The starting design is a 93-residue minibinder that lays its first and fourth helices against a mostly helical patch of an RNA polymerase sigma factor (TIGR02999 family) from Tahibacter. All structures and outcomes here are inferred from a model's predictions, not measured.

Target: MPADSSTTEIDNWLQRWQGGDREAEQRLIAALYPALKAIAQRSLRPLSHQLSLRATDLAHEAYLRIAGQRADWQGRAHFLGIAARVTRRVLIDLVRERQAEKRGAGLQIVSLNIDPEHDSDATADSSPIDWLQLEQALQQLEGRDPIAGRVVELRYFGGLNNDEVAVLLEISVATVVRHWKFARAWLHRRL

Starting design: QKLFKLTEEDEEEIRDILIYFFKEQGVSESKAKSFANLVVSVLKNAKSPDEFKKMAKKLAAYLAENSDGDDDDDIEYDILFHLERIGNFYKPQ

Backbone model:
């Protein structure tokens, strides 16, 4: 059996951080920062880097919003699932702010040349407008099939594997795979 | 009375979803399109939830048997799973 004192330590640090313990916060940042950065990188992939927004900036903003929450953390996978959701929400807010600044200032909307897709099956076009359409499609999926929506959030954005998602959602791995297949089919041409 | 009141956009959307799914299973593009058209036809003619459920099971079995895609023991159930999700997405409210 693999040693998992680090898992117990992460859970302990999560609870202490909830209570305001700054030492626990520092340990959590060090232990979980690579995963938070990876989540931010995946969330930014459809936009490319045309918004002058770096993964580290997004991860920092997501962390600040997570730090302001009161949650009963149930371990690393649970934290990362919430982090994926928060990072996505922060990105929505940032995109909206930048679009509002362009309209509010009377400035011409600068069309950024969004370079390639986040993977081989992804959108070919990663403009801020195309990202908003993708986000709207994700919200539609979530509204009609909440499990499929959570599978996308946890798998694609959160980087969790099928087994981790199955445990978090309390469904079989086969069911996770089927929802993932449907979600990919649903999303593939709504860009 | 029809169970589903599909617009032309709904029909095109359903076809796109199904063509993508079948091609991911290794089904040829021409068969994927034929399968998608058959599913849309079944949806357009279903008159009740019970009738749709019964037809979806038969359709999943037929499509699995006639697939030229990858050898997958679960393909019939995967097809049925997709048909049921599509039915839920496009059910009138």
């Amino acid at each position: 059996m693999p040693a998992d004192s680090s898992t117990t330590e992460i859970d302990n640090w999560l609870q202490r951080w909830q209570g305001g313990d700054r030492e626990a916060e520092q340990r959590l940042i060090a232990a979980l920062y690579p995963a938070l950065k990876a989540i931010a990188q995946r969330s930014l992939r459809p936009l490319s880097h045309q918004l002058s927004l770096r993964a580290t900036d997004l991860a920092h903003e997501a962390y600040l919003r997570i730090a302001g929450q009161r949650a009963d953390w149930q371990g690393r996978a649970h934290f990362l699932g919430i982090a994926a959701r928060v990072t996505r929400r922060v990105l929505i807010d940032l995109v909206r702010e930048r679009q509002a600044e362009k309209r509010g200032a009377g400035l011409q909307i600068v069309s950024l040349n969004i370079d390639p897709e986040h993977d081989s099956d992804a959108t070919a076009d990663s403009s801020p407008i195309d990202w908003l359409q993708l986000e709207q499609a994700l919200q539609q999926l979530e509204g009609r099939d909440p499990i499929a929506g959570r599978v996308v959030e946890l798998r694609y954005f959160g980087g969790l594997n099928n087994d981790e998602v199955a445990v978090l959602l309390e469904i079989s791995v086969a069911t996770v795979v089927r929802h993932w297949k449907f979600a990919r089919a649903w999303l593939h041409r709504r860009l | 009375q029809k169970l589903f009141k599909l617009t032309e956009e709904d029909e095109e959307e359903i076809r796109d979803i199904l063509i993508y799914f079948f091609k991911e299973q290794g089904v040829s593009e021409s068969k994927a399109k034929s399968f998608a058209n058959l599913v849309v036809s079944v949806l357009k003619n279903a008159k009740s939830p019970d009738e749709f459920k019964k037809m979806a099971k038969k359709l999943a079995a037929y499509l699995a048997e006639n697939s030229d895609g990858d050898d997958d023991d679960d393909i019939e159930y995967d097809i049925l799973f997709h048909l049921e999700r599509i039915g839920n997405f496009y059910k009138p409210q």

Below, residues numbered above 100 belong to the target and all others to the binder. Helix 1 rests Ile17 and Tyr20 on the stretch from Arg184 to His188. Helix 4 runs from Tyr77, on Arg178, to Phe89, on a cluster around Phe182 and Trp186. Each design is compared with the parent sequence, the best so far, and its replacements are kept only if it does better.

The first design changes Tyr20 to Asn, Phe81 to Asn and His82 to Ile. Tyr20 lies against Arg184, Ala185 and His188, Phe81 against Arg178 and His179, and His82 against Lys181 and Phe182. Under these replacements, predicted affinity drops sharply. The model finds no reliable placement, perhaps because three rings give way to smaller side chains that cover less surface.

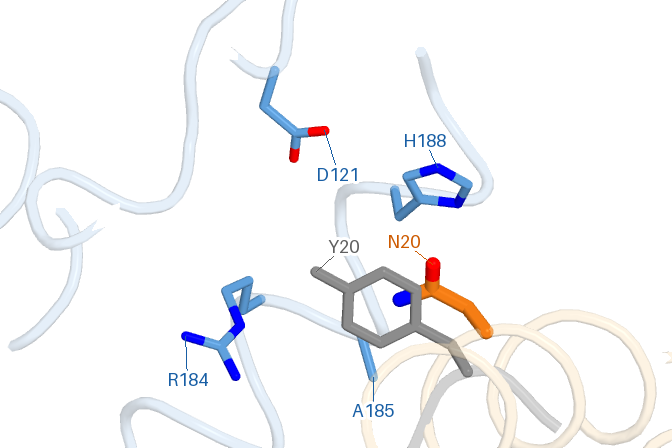
Tyr20 to Asn near Arg184, Ala185 and His188, with the old side chain gray, the new one orange and target residues blue. Throughout, dashed lines are the polar contacts of just the one model drawn; a bond that most other predictions lack is treated as absent in the text.

Next come Tyr20 to Thr and Phe81 to Lys, at the same two contacts, with Asp72 to Asn in a loop that grazes Lys181. From what the model says, binding likely diminishes greatly. The arrangement becomes uncertain. Two rings are again missing, and lysine may be repelled by Arg178.

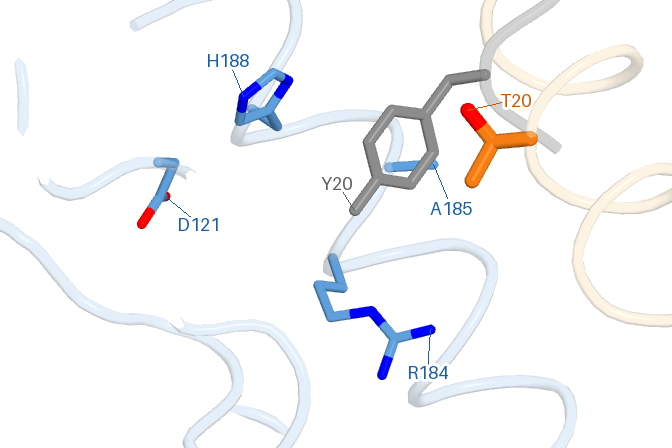
Tyr20 to Thr beside Arg184, Ala185 and His188.

The third design takes Phe21 to Tyr, His82 to Phe and Arg85 to His. Phe21 only brushes Ala185, His82 meets Lys181 and Phe182, and Arg85 lies on Phe182 while pairing with Asp145. The model says the interface strengthens, and this becomes the parent sequence. Tyr21 reaches Lys181, Phe82 covers Phe182 and Ala185, and His85 hydrogen-bonds to Asp145 while staying on Phe182. Ile86 also joins Phe182 and Asp16 bonds to His188, although Glu13 loses its salt bridge to Arg190. Better burial of Phe182 is a plausible cause, but no one replacement can be credited.

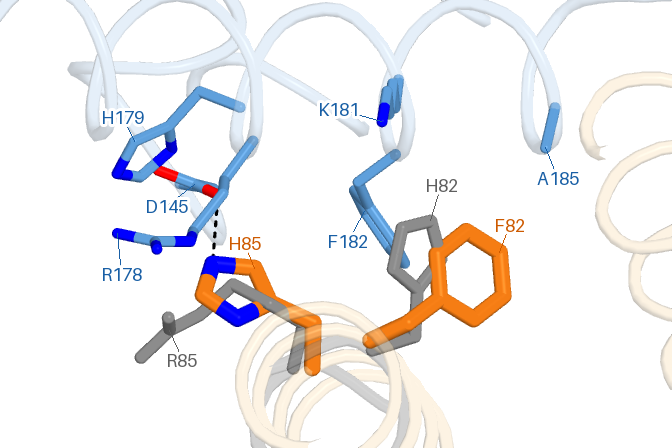
Arg85 to His and His82 to Phe, with Asp145, Lys181, Phe182 and Ala185.

Tyr20 to Arg, Phe82 to Trp and Phe89 to Leu follow. Tyr20 now also hydrogen-bonds to Arg184, Phe82 sits on Phe182 and Ala185, and Phe89 contacts Leu141, Arg144, Phe182 and Trp186. The predicted interface is far worse than the parent's, with no dependable pose. Arginine would face a like charge, tryptophan may crowd its site, and leucine may underfill one.

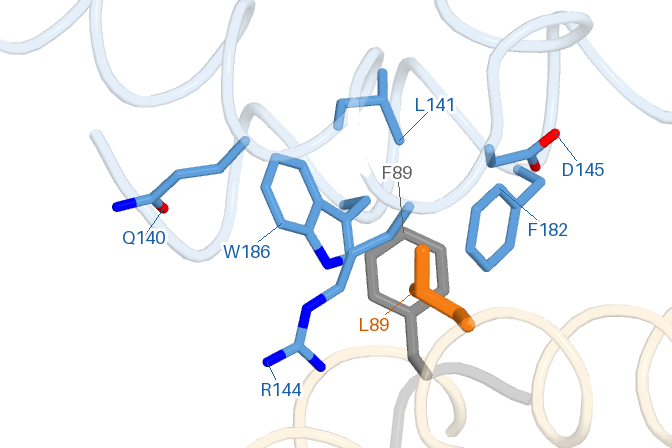
Phe89 to Leu among Leu141, Arg144, Phe182 and Trp186.

Within helix 1, the fifth design changes Ile17 to Val, Tyr21 to Val and Glu24 to Lys. These contact, respectively, Ala185 and Trp186, Lys181, and Arg184 through a salt bridge. Expected affinity falls steeply. Val17 keeps its partners and adds Phe182, but Val21 scarcely reaches the target and Lys24 makes no lasting contact. Reversing the charge opposite Arg184, which also loses its bond from Tyr20, probably contributes.

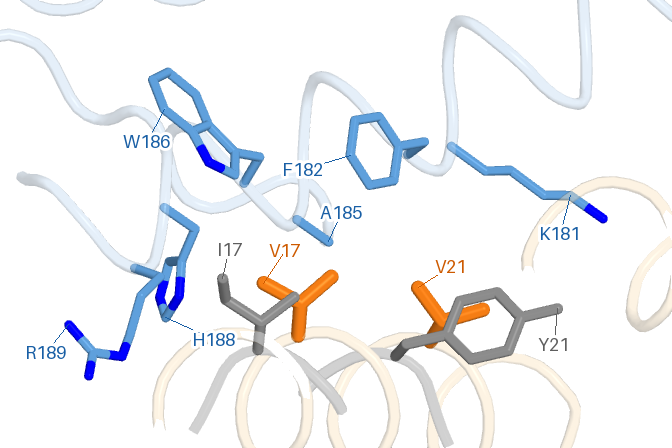
Ile17 to Val and Tyr21 to Val, with Lys181, Phe182, Ala185 and Trp186.

Another design combines Tyr21 to Lys, Phe81 to Leu and Phe89 to Leu, exchanging rings that rest on Lys181, Arg178 and the Phe182 cluster. By the model's account, binding likely suffers badly. No pose is trustworthy. Leucine preserves hydrophobicity but not a flat face, and Lys21 may repel Lys181.

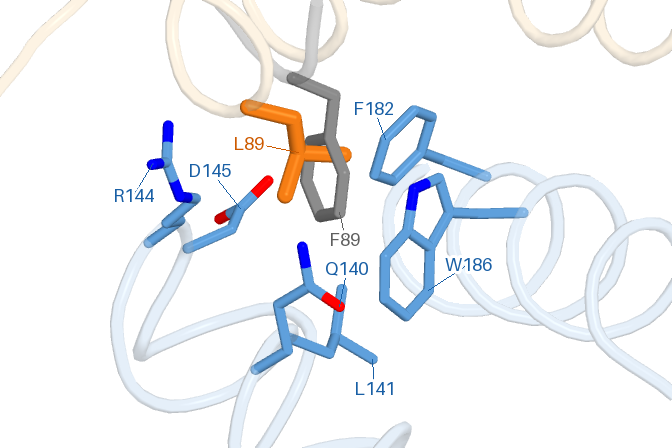
Phe89 to Leu beside Leu141, Arg144, Phe182 and Trp186.

The seventh design pairs Ile17 to Val, over Ala185 and Trp186, with Glu24 to Phe at the Arg184 salt bridge and Phe82 to Pro over Phe182 and Ala185. The model indicates a much weaker interface. Val17 remains in contact and Phe24 settles on Arg184 and Ala185, but Pro82 loses touch with the target. The new ring apparently cannot offset a lost charge pair and a proline that may distort helix 4.

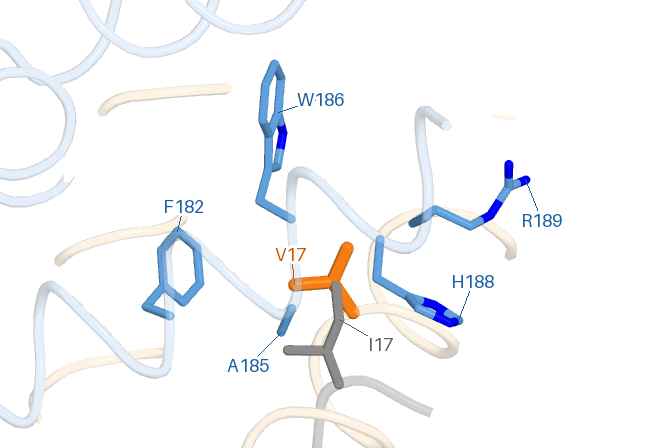
Ile17 to Val near Phe182, Ala185, Trp186 and Arg189.

Then come Tyr20 to Val, Ile86 to Thr and Tyr90 to His. Tyr20 spans Arg184, Ala185 and His188, Ile86 touches Phe182, and Tyr90 skims Arg144 and Trp186. Predicted binding is far below the parent's, and the binder has no clear position. Valine lacks tyrosine's reach and hydroxyl, while threonine may be too polar beside Phe182.

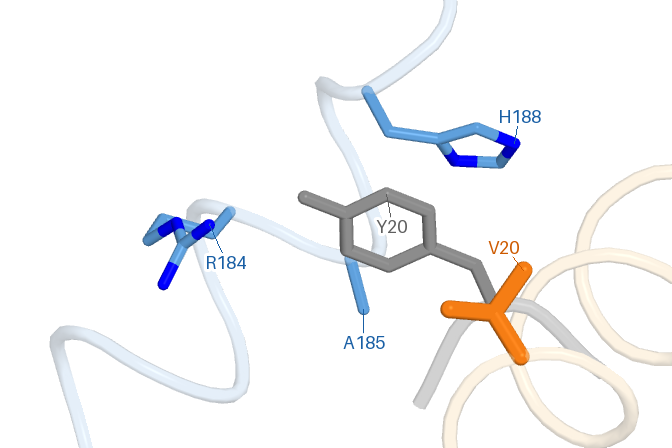
Tyr20 to Val, laid onto the parent's pose, with Arg184, Ala185 and His188.

The ninth design changes Asp78 to Ala, Asn88 to Ile and Lys91 to Ala. Asp78 forms salt bridges with Arg178 and Lys181, Asn88 grazes Arg144, and Lys91 has no stable partner. Predicted affinity goes up, making this the parent sequence. The new side chains hardly touch the target, but Asp72 now pairs with Arg178, and His85 and Phe89 close onto Asp145. Direct contacts do not explain the gain. Alanine may stabilize helix 4, and dropping a lysine may suit this basic surface.

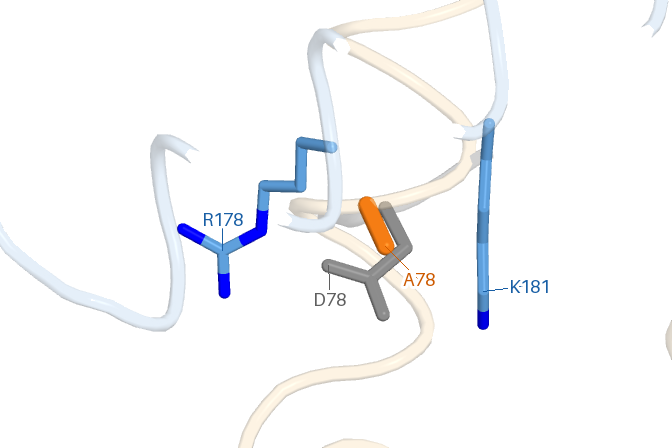
Asp78 to Ala beside Arg178 and Lys181.

Next are Asp71 to Asn, Phe81 to Tyr and Phe89 to Asp. Asp71 pairs with Lys181, Phe81 lies on Arg178 and His179, and Phe89 occupies the Phe182 cluster. The model suggests greatly diminished binding and offers no convincing pose. A carboxylate among Leu141, Phe182 and Trp186 is probably costly, and Asn71 cannot form a salt bridge.

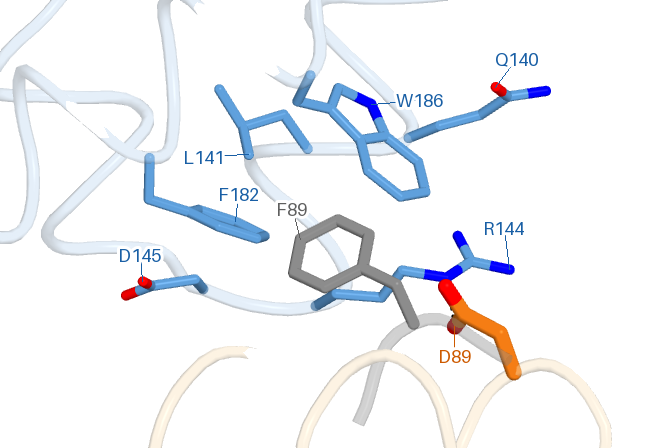
Phe89 to Asp among Leu141, Arg144, Asp145, Phe182 and Trp186.

The eleventh design enlarges three side chains: Ile17 to Phe on Ala185 and Trp186, Phe81 to Trp on Arg178 and His179, and Phe82 to Tyr on Phe182 and Ala185. The modelled interface weakens severely, leaving the placement in doubt. These sites may have little spare room.

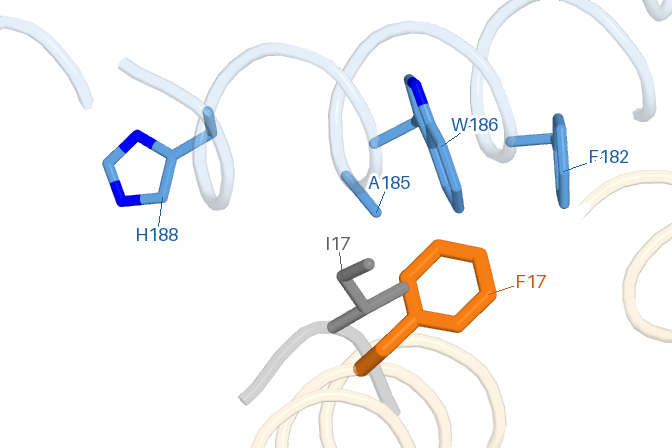
Ile17 to Phe near Phe182, Ala185, Trp186 and His188.

Asp16 to His, Phe81 to Glu and Phe89 to Ser come next. Asp16 bonds to His188 and pairs with Arg189, while the two rings lie on Arg178 and the Phe182 cluster. The predicted interface is much poorer than the parent's, and the binder shifts. His16 merely rests on Arg189, Glu81 pairs with Arg178, and Ser89 retains only a backbone hydrogen bond to Arg144. A new salt bridge seems a poor substitute for the lost packing.

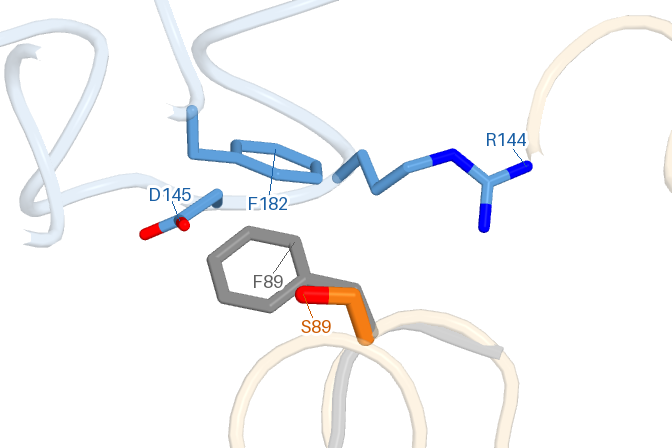
Phe89 to Ser, with the old binder laid onto the new pose, near Arg144, Asp145 and Phe182.

The thirteenth design changes Glu24 to Leu, Tyr77 to Asn and Ile86 to Phe, whose partners are Arg184, Arg178 and Phe182. Expected affinity declines sharply. Phe86 stays on Phe182, but Leu24 and Asn77 only brush their arginines, and the Asp16 and Tyr20 hydrogen bonds disappear. Loosening the hold on both arginines may be responsible.

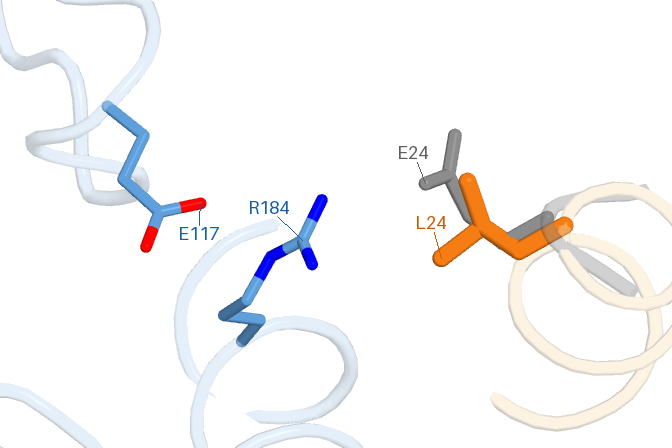
Glu24 to Leu with Arg184 and Glu117.

Another takes Ile17 to Pro, Gln25 to Leu and Ile88 to Val. Ile17 contacts Ala185 and Trp186, Gln25 hydrogen-bonds to Lys181, and Ile88 grazes Arg144. From what the model says, binding likely diminishes. Pro17 and Val88 keep their contacts, but Leu25 lets go of Lys181, and Ile86 leaves Phe182. The missing hydrogen bond or proline's strain on helix 1 could account for it.

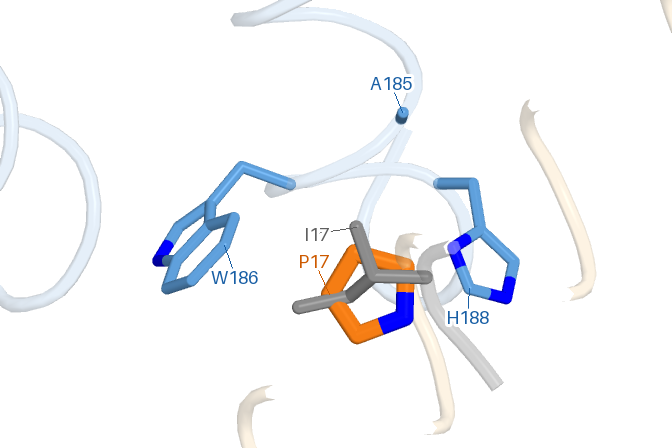
Ile17 to Pro beside Ala185, Trp186 and His188.

The fifteenth design combines Tyr20 to Thr and Glu24 to Asp, both facing Arg184, with Phe82 to Tyr over Phe182 and Ala185. The model says the interface weakens greatly, and it cannot settle on a pose. The shorter side chains may fall short of Arg184, and Tyr82 may bury a hydroxyl.

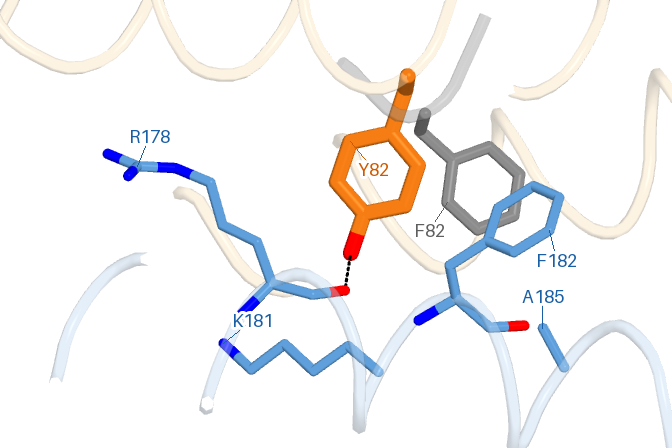
Phe82 to Tyr among Arg178, Lys181, Phe182 and Ala185.

Phe82 to Val, Phe89 to Glu and Tyr90 to Glu alter two rings on Phe182 and one that skims Arg144 and Trp186. Predicted binding is far worse than the parent's. The binder moves, Val82 holds only Phe182, and neither glutamate finds a steady partner. Despite nearby Arg144, this region appears to need nonpolar cover.

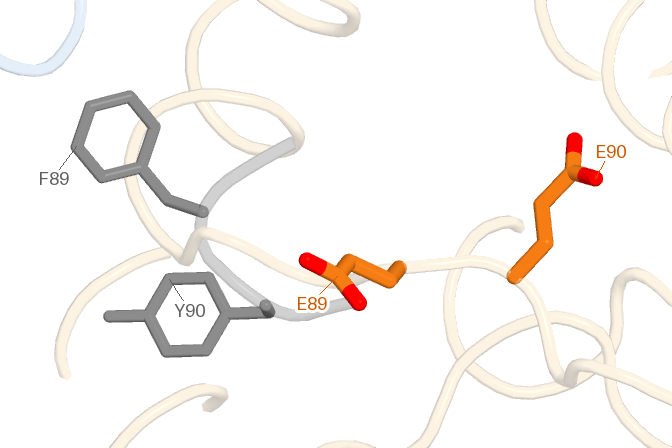
Phe89 to Glu and Tyr90 to Glu, with the old binder laid onto the new pose.

The best overall is the ninth design, carrying Tyr21, Ala78, Phe82, His85, Ile88 and Ala91. It has a confidently modelled interface and is predicted to bind far better than the start.

Final design: QKLFKLTEEDEEEIRDILIYYFKEQGVSESKAKSFANLVVSVLKNAKSPDEFKKMAKKLAAYLAENSDGDDDDDIEYAILFFLEHIGIFYAPQ

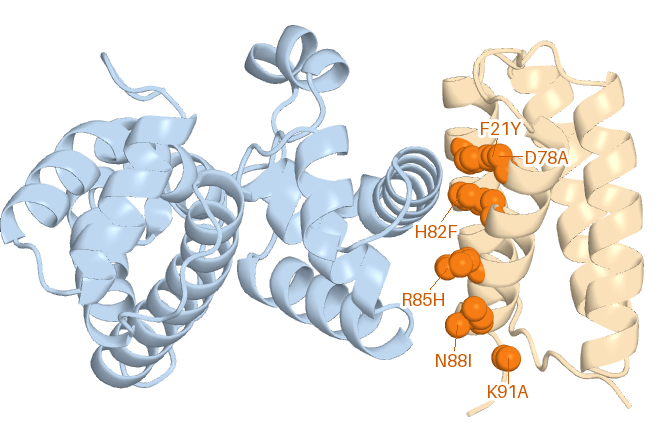
The final complex, with the target pale blue, the binder pale orange and side chains that differ from the start as orange spheres.

Because replacements came in threes, preferences at single positions remain inferences. The predictions favor closely fitted nonpolar cover for the target's Phe182, Ala185 and Trp186, supplied by Ile17, Phe82, Ile86 and Phe89, with His85 bonding to Asp145 alongside. They favor rings along the basic side chains: Tyr20 on Arg184, Tyr21 on Lys181, and Tyr77 and Phe81 on Arg178. Around the rim, they favor acidic or polar partners: Asp16 for Arg189, Glu24 for Arg184, Gln25 and Asp71 for Lys181, and Asp72 for Arg178. Position 78 can do without its acid. They disfavor designs that shrink, enlarge or charge the central rings, put positive charge opposite the basic residues, or place proline in the contacting helices.